# Shaping a nanobody against a Streptomyces protein-tyrosine-phosphatase

The target is a protein-tyrosine-phosphatase from an unclassified Streptomyces: MSEPRHVLVVCMGNYCRSPLAALLISATSDGAIEAKSAGLRDWHVGEAAHPLMVTTAADLGYDLTRHRGAELTPELIEWADALVAVDDETARALAERAPGRPVHVLAGGVADPYKQPPQAFIDAAHQIERAAREYSTSGLADRP

The starting binder is a nanobody, numbered sequentially along its chain: EVQLVESGGGLVQAGGSLRLSCVASGISDKLPFVAWYRQPPGNERDWVATIDGDDTYYADSVKGRFTVSRDNAKNTLYLQMNSLEPEDTATYYCWDARRNIWGQGTLVTVSS

Structure prediction before any mutation:
């Protein structure tokens, strides 16, 4: 049996966007994808995901409560078959750390909900749900 | 049983100040993400301000006039409202995002 495709989703802090994206990519892949997430910064290492992302994930039917923040490492980049960034800024930084590796930008960029009104977290979570389902099921993981 | 109770509302003249409180009971841990909303008479609830961990941020309409703060020892969130205007008249609510619970609200009336 072939192993699942490894996908690494990166955002700045591994607190709001990338934890949910990785959970949903894994959950909607029917066993074909194992997704992990990491942050460019160590701000939330060891911490649970943002409370409103956890609440919104639960409303969508997914359990984000086990997430713990992780900083991006060379080992994670090497583990990954595909690199996914949550926005253009993250993609640029990730490309510098993984030269020659294509980086996919989820949904063309998901706005950072941190320090925005609570609705921004809900909107980002729904955007991520749609993008993750499309990525995991429709062949988008093979796009340049 | 977890409850949020707002207090401190009342009638105030335009240009005046009020401080609202949101007290949490039935929990022993801090309130990591709480927001203030307001519902003007006959209108929908509008976001006012948020405290997210140690960070605070505000709607444009209240920026510079309102300040949120927290007293973790008392499980209390405050909304200091200065330079009040008649359009600030509303029922003010606090909301705990982690538990998705709302308080009962406290009415603020600003007279011209």
């Amino acid at each position: 049996m072939s192993e699942p495709r490894h996908v690494l989703v990166v955002c700045m802090g591994n607190y709001c966007r990338s934890p949910l994206a990785a959970l949903l990519i894994s959950a909607t892949s029917d066993g074909a994808i194992e997704a992990k997430s990491a942050g460019l910064r160590d701000w939330h290492v060891g911490e649970a995901a943002h409370p409103l992302m956890v609440t919104t994930a639960a409303d969508l039917g997914y359990d984000l409560t086990r997430h713990r923040g992780a900083e991006l490492t060379p080992e994670l980049i090497e583990w990954a078959d595909a690199l996914v960034a949550v926005d253009d800024e993250t993609a640029r930084a990730l490309a510098e750390r993984a030269p020659g590796r294509p980086v996919h930008v989820l949904a063309g960029g998901v706005a950072d909900p941190y320090k925005q009104p609570p609705q921004a977290f809900i909107d980002a979570a729904h955007q991520i749900e749609r993008a993750a389902r499309e990525y995991s099921t429709s062949g988008l993981a093979d796009r340049p | 049983e977890v409850q949020l109770v707002e207090s401190g509302g009342g009638l105030v003249q335009a240009g005046g100040s009020l401080r609202l409180s949101c007290v949490a009971s039935g929990i022993s841990d801090k309130l990591p993400f709480v927001a203030w909303y307001r519902q003007p008479p006959g209108n929908e609830r509008d976001w006012v301000a948020t405290i997210d961990g140690d960070d605070t941020y505000y709607a444009d309409s209240v920026k510079g006039r309102f300040t949120v703060s927290r007293d973790n020892a008392k499980n209390t969130l405050y909304l200091q409202m200065n330079s009040l205007e008649p359009e600030d008249t509303a029922t003010y609510y606090c909301w705990d995002a982690r538990r998705n619970i709302w308080g009962q609200g406290t009415l603020v009336t600003v007279s011209s």

All structures and binding effects described here come from computational prediction, not from measurement.

## The CDR loops and the target's H50, P51 and K115

Round 1. What happens when the starting design takes F33W/Y57L/A97I/R98T, spread across all three CDRs?

Prediction: The set is predicted to boost binding greatly, and it becomes the incumbent. W33 keeps the old phenylalanine's contact with the target's H50 and trades L52 and P118 for P51. I97 retains alanine's contact with target L52 and its backbone hydrogen bond to T55, while also reaching P51. T98 gives up arginine's backbone bond to T55 and only grazes P51.

L57 lies against target K115 as tyrosine did, and the binder's D55, previously hydrogen-bonded to target Y114, gains a salt bridge with K115. Fuller nonpolar cover of P51 and the new charge pair plausibly help, but no single mutation can take the credit.

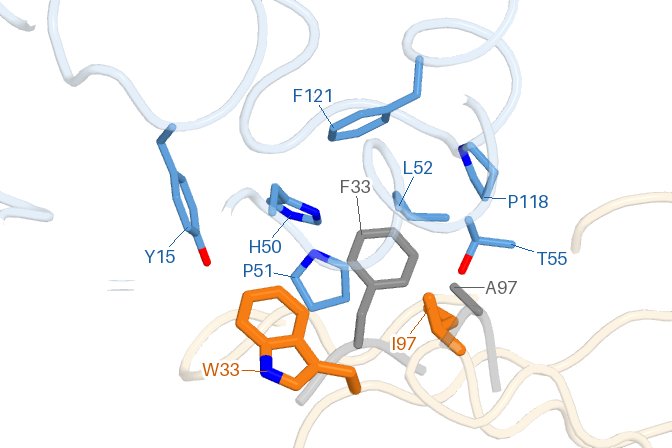
F33W and A97I near target H50, P51, L52 and T55, with old side chains gray, new ones orange and target residues blue. Dashes in these pictures mark polar contacts in a single prediction; the text goes by what most predictions agree on, which may be fewer bonds.

Round 2. How does the incumbent respond to W33L in CDR1 together with D52Y/D55M/L57V in CDR2?

Prediction: Binding is predicted to diminish sharply, and the variant is dropped. No reliable docking emerges, so its contacts are unknown. It removes the tryptophan ring, shortens L57 and replaces two carboxylates: D52, which hydrogen-bonds to target H50, and D55, which pairs with K115. Any of these could matter.

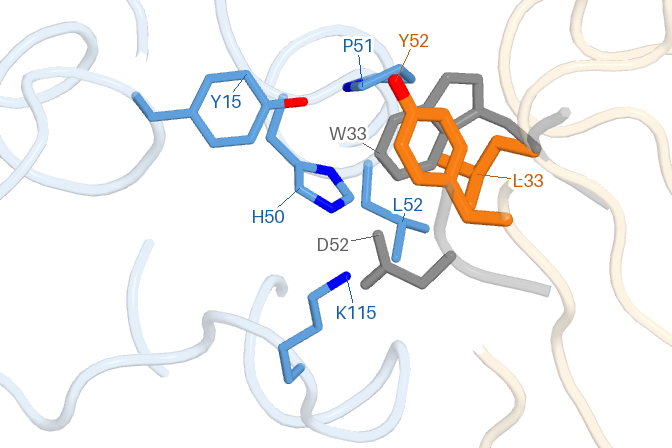
W33L and D52Y laid onto the earlier design's pose, near target H50, P51 and K115.

Round 3. What does S28I do in CDR1?

Prediction: Modelled binding is essentially unchanged, and S28 stays. Neither the small polar serine nor the greasy isoleucine touches the target consistently, so the extra hydrophobic surface apparently has nothing to cover.

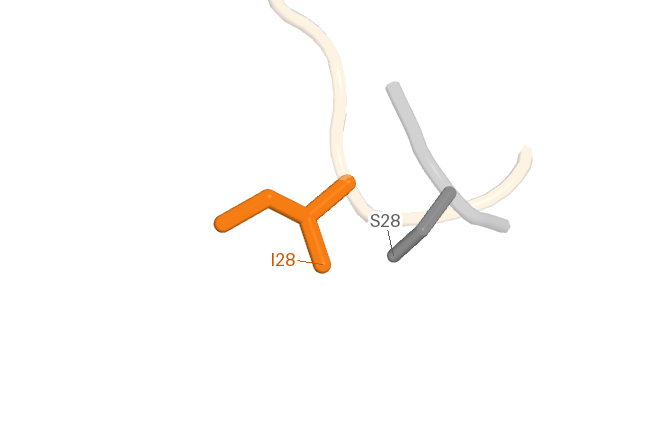
S28I, with no target residue close enough to be drawn.

Round 4. Further along CDR1, what is the effect of W33R?

Prediction: This mutation alone is predicted to diminish binding severely, so W33 remains. Tryptophan rests against the rings of target H50 and P51, whereas the arginine variant finds no dependable placement. A flexible, charged chain is probably a poor substitute for a broad, rigid aromatic face.

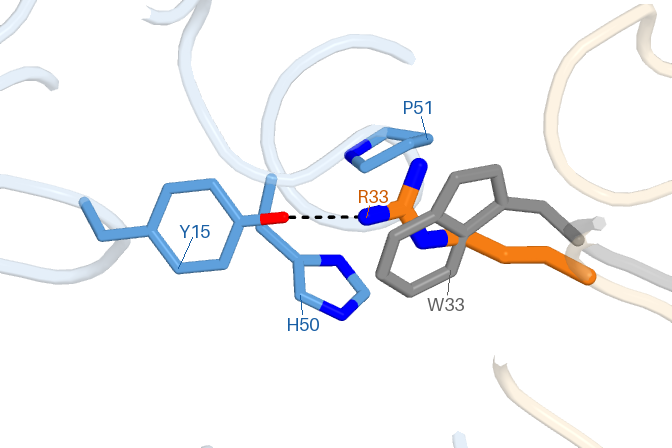
W33R beside target Y15, H50 and P51.

Round 5. How does D55P fare in CDR2?

Prediction: It is expected to diminish binding and is set aside. Proline makes no lasting target contact, so the salt bridge to K115 goes, and the binder's D52 also loses its hydrogen bond to target H50. The missing charge is a likely cause, though proline's constrained backbone may also reshape the loop.

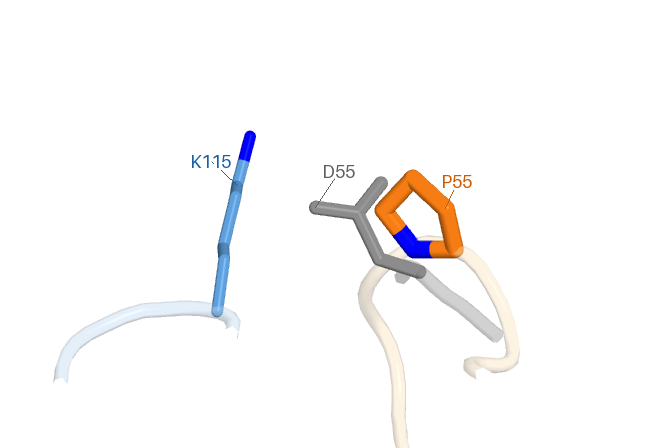
D55P near target K115.

Round 6. In the same loop, what follows from D52Y on its own?

Prediction: The model has binding diminishing steeply, and the incumbent stands. Aspartate's hydrogen bond to target H50 gives way to a tyrosine that leans on K115 and hydrogen-bonds to its backbone. Meanwhile the binder's L57 shifts from K115 to target P117. The new contacts evidently do not compensate, perhaps because a bulky neutral ring displaces a better arrangement around the lysine.

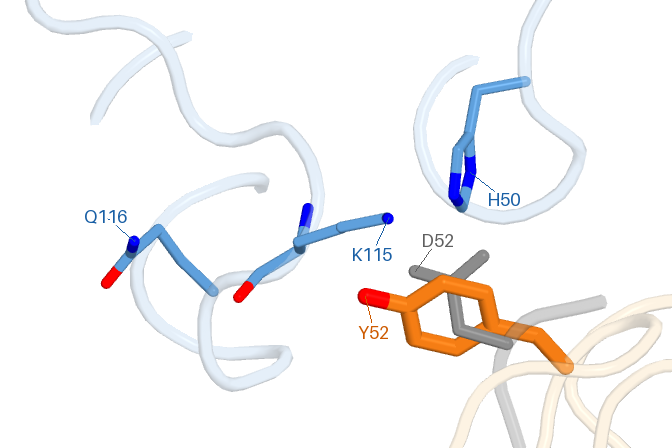
D52Y among target H50, K115 and Q116.

## CDR2, CDR3 and the target's K115 and T55

Round 7. What comes of combining D55A/L57F in CDR2 with T98V/N100S in CDR3?

Prediction: Together they are predicted to diminish binding heavily, and none is kept. The complex is too uncertain to read. Alanine cannot replace D55's salt bridge to target K115, phenylalanine adds bulk beside that lysine, and serine shortens N100, which lay against target T55. Valine removes the hydroxyl from T98, which had little contact. The lost charge is a suspect, but it is not isolated here.

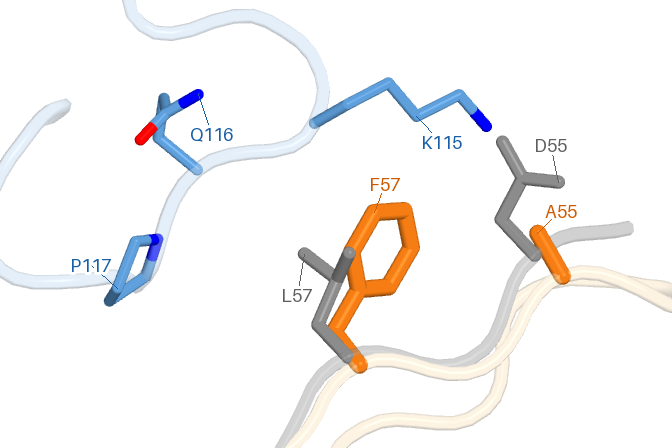
L57F and D55A laid onto the earlier design's pose, near target K115, Q116 and P117.

Round 8. And what about D52K/D55E/T98Y/N100L, in the same two loops?

Prediction: Computed binding diminishes drastically, leaving the incumbent in place. No trustworthy binding geometry is found. Lysine at binder position 52 puts a positive charge near target K115, which may repel it, while E55 keeps its charge but changes its reach. CDR3 also gains a large ring near target P51 and loses an amide beside T55. These effects cannot be separated.

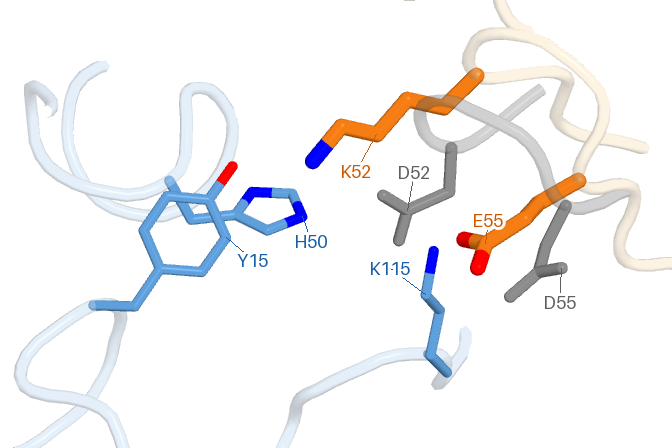
D52K and D55E laid onto the earlier design's pose, near target Y15, H50 and K115.

## CDR1, CDR2 and the target's H50 and K115

Round 9. What does pairing V34A in CDR1 with D52E in CDR2 do?

Prediction: The pair is predicted to boost binding and forms the new incumbent. Binder position 34 makes no consistent target contact with either side chain. Glutamate keeps the negative charge with a longer reach, yet it exchanges aspartate's hydrogen bond to target H50 for glancing contacts with H50, L52 and K115. The contacts do not explain the gain, and either mutation could be responsible.

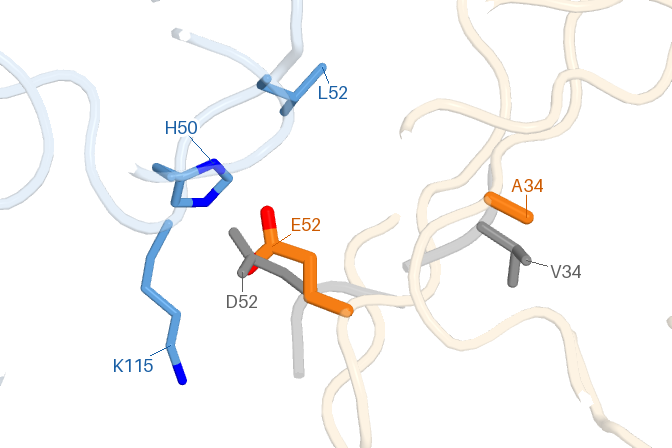
D52E and V34A, with target H50, L52 and K115.

Round 10. How does K30G/W33Y/L57F/I97M, involving all three CDRs, compare?

Prediction: A large drop in binding is predicted, and the set is discarded. Binder position 30 stays clear of the target. Y33 keeps target P51 and hydrogen-bonds to Y15, but no longer covers H50. M97 holds only target L52, losing isoleucine's contact with P51 and the backbone bond to T55. F57 keeps K115 but loses Q116.

The binder's D55 also loses its salt bridge, while E52 settles against target H50 with a hydrogen bond. The new polar contacts seem not to repay losses spread across the interface.

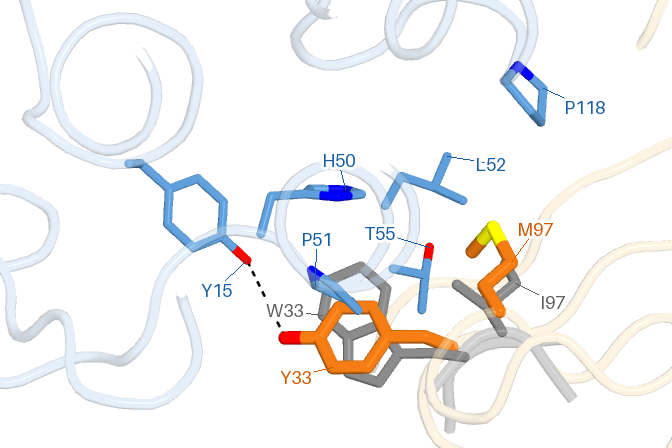
I97M and W33Y near target Y15, H50, P51, L52 and T55.

Round 11. What is the effect of G53K in CDR2?

Prediction: It is expected to boost binding, and K53 joins the incumbent. Neither glycine nor lysine holds a contact with the target, but the neighboring E52 now forms a salt bridge with target K115. The benefit therefore looks indirect. Replacing flexible glycine may settle the loop so that both E52 and D55 face the lysine.

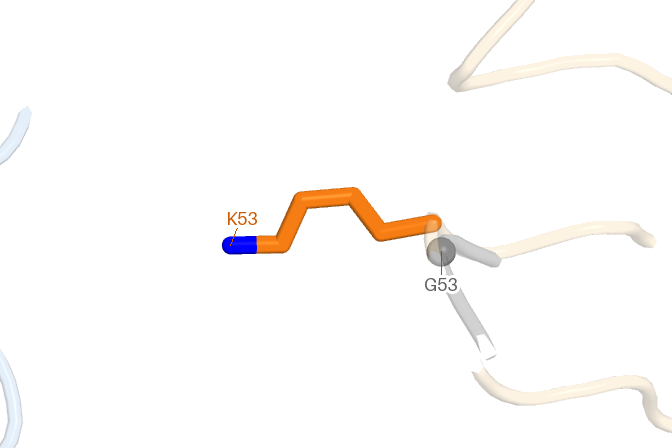
G53K, with no target residue near enough to be shown.

Round 12. Back in CDR1, how does W33T fare?

Prediction: Threonine is predicted to diminish binding substantially, so tryptophan is retained. T33 still touches target P51 but not H50. The binder's E52 abandons its K115 salt bridge to lie against H50 and hydrogen-bond to it, L57 slides from K115 to P117, and W95 loses target P118. The large ring may thus both cover H50 and keep the surrounding contacts aligned.

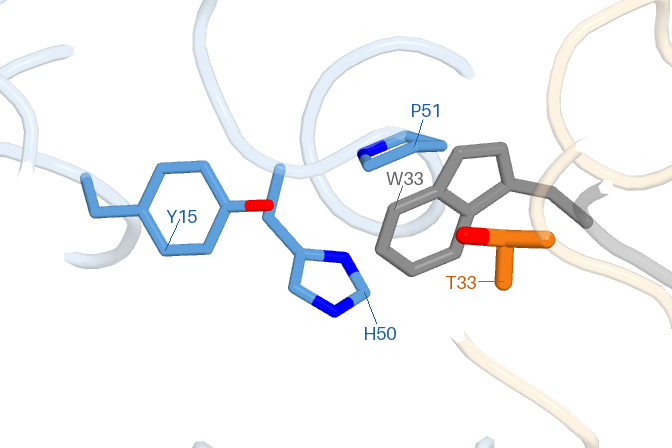
W33T beside target Y15, H50 and P51.

## The target's K115–P118 stretch and the nearby helix

Round 13. What does D55L/L57Y do in CDR2?

Prediction: Binding is expected to diminish greatly, and both mutations are rejected. Y57 rests on target K115 as leucine did, but neutral L55 merely skims Y114 and K115. The binder's E52 switches from K115 to a hydrogen bond with H50, so both salt bridges are gone, and N100 loses a hydrogen bond to target D59. Losing the charge pairs is a plausible cause, although tyrosine may contribute.

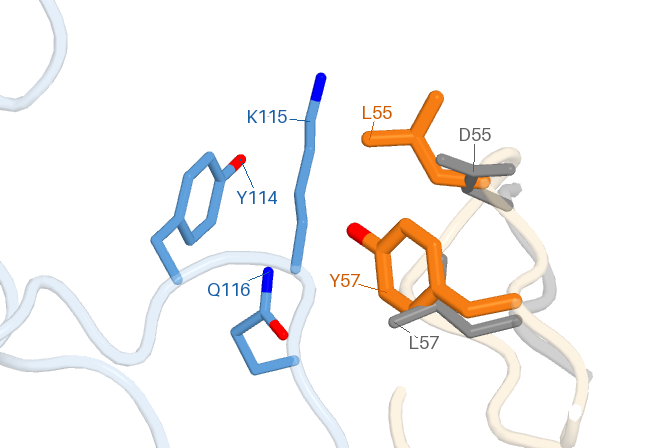
L57Y and D55L near target Y114, K115 and Q116.

Round 14. At the start of CDR2, what comes of T50V?

Prediction: The swap is predicted to diminish binding, and the binder keeps T50. Valine replaces a hydroxyl with a methyl and turns a faint touch on target P118 into real packing. However, the binder's W95 loses P118, and N100 loses its bond to target D59. One added hydrophobic contact apparently comes at the expense of more useful ones.

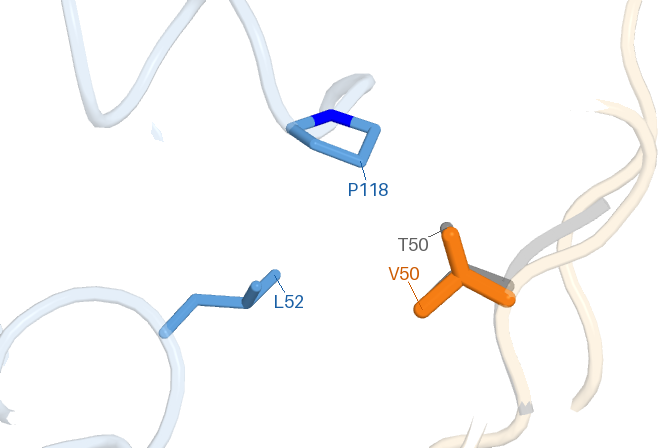
T50V near target L52 and P118.

Round 15. How does L57I in CDR2 compare?

Prediction: Computed binding stays about level, and L57 is kept. Both isomers lie against target K115, presumably along the nonpolar part of its side chain, so the branching seems to matter little. The binder's E52 adds a hydrogen bond to target H50 without evident benefit.

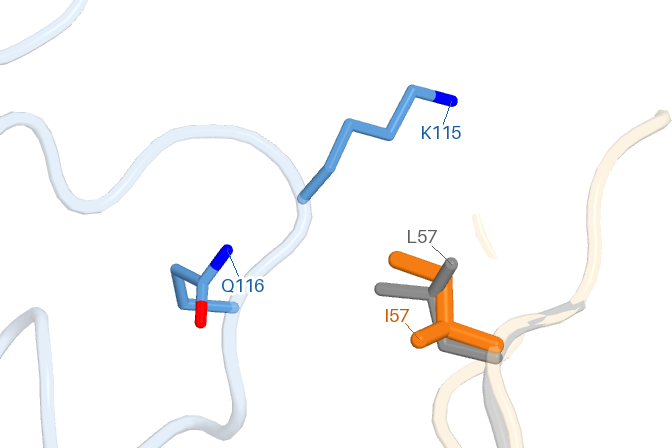
L57I beside target K115 and Q116.

Round 16. What happens with L57D in CDR2 and I97V in CDR3?

Prediction: This pair is predicted to diminish binding sharply and is not adopted. It yields no credible bound arrangement. Aspartate removes leucine's nonpolar contact with target K115 and adds another acid near E52 and D55. Valine trims the side chain that covered target P51 and L52. Either could be at fault, but an acid near a lysine is no guarantee of improvement.

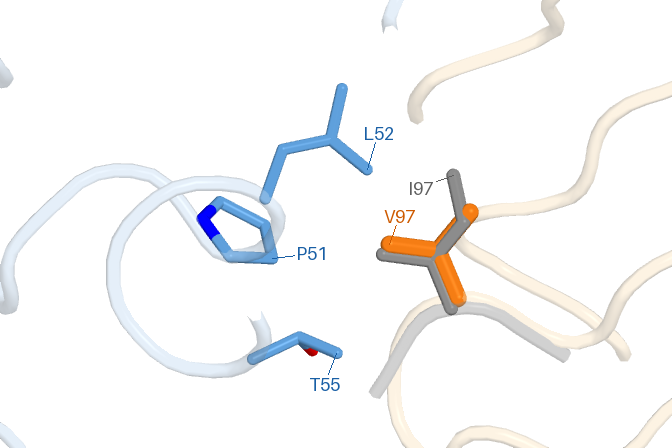
I97V near target P51, L52 and T55.

## What this target wants from a binder

The best design is the incumbent from round 11, which carries F33W/V34A/D52E/G53K/Y57L/A97I/R98T and is predicted to bind far better than the start, with a confidently modelled interface.

Final sequence: EVQLVESGGGLVQAGGSLRLSCVASGISDKLPWAAWYRQPPGNERDWVATIEKDDTLYADSVKGRFTVSRDNAKNTLYLQMNSLEPEDTATYYCWDITRNIWGQGTLVTVSS

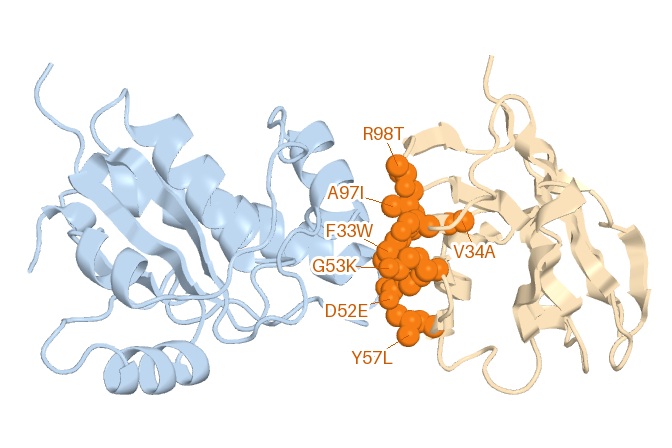
The whole final complex, with the target pale blue, the binder pale orange and side chains that differ from the start as orange spheres.

The predictions favor nonpolar cover for the target's H50, P51 and L52. Tryptophan at binder position 33 covers H50 and P51, and isoleucine at 97 covers P51 and L52 while its backbone bonds to target T55. The binder's N100 adds an amide that rests on T55 and hydrogen-bonds to D59. The target's P117 and P118 sit against aromatic residues that are never varied: framework W47 meets both, while framework Y37 and CDR3 W95 meet P118.

Around the target's K115, the predictions favor acids at binder positions 52 and 55, with leucine or isoleucine alongside at 57. Lysine at 53 is preferred over glycine, apparently because it supports that arrangement.

On the binder, they argue against arginine or threonine at 33, tyrosine at 52, proline at 55 and valine at 50. Every variant lacking D55 fares worse, though most carry other mutations too. An added contact is best judged by what it displaces: here, a new hydrogen bond to target H50 repeatedly accompanies weaker predicted binding when a salt bridge to K115 is lost.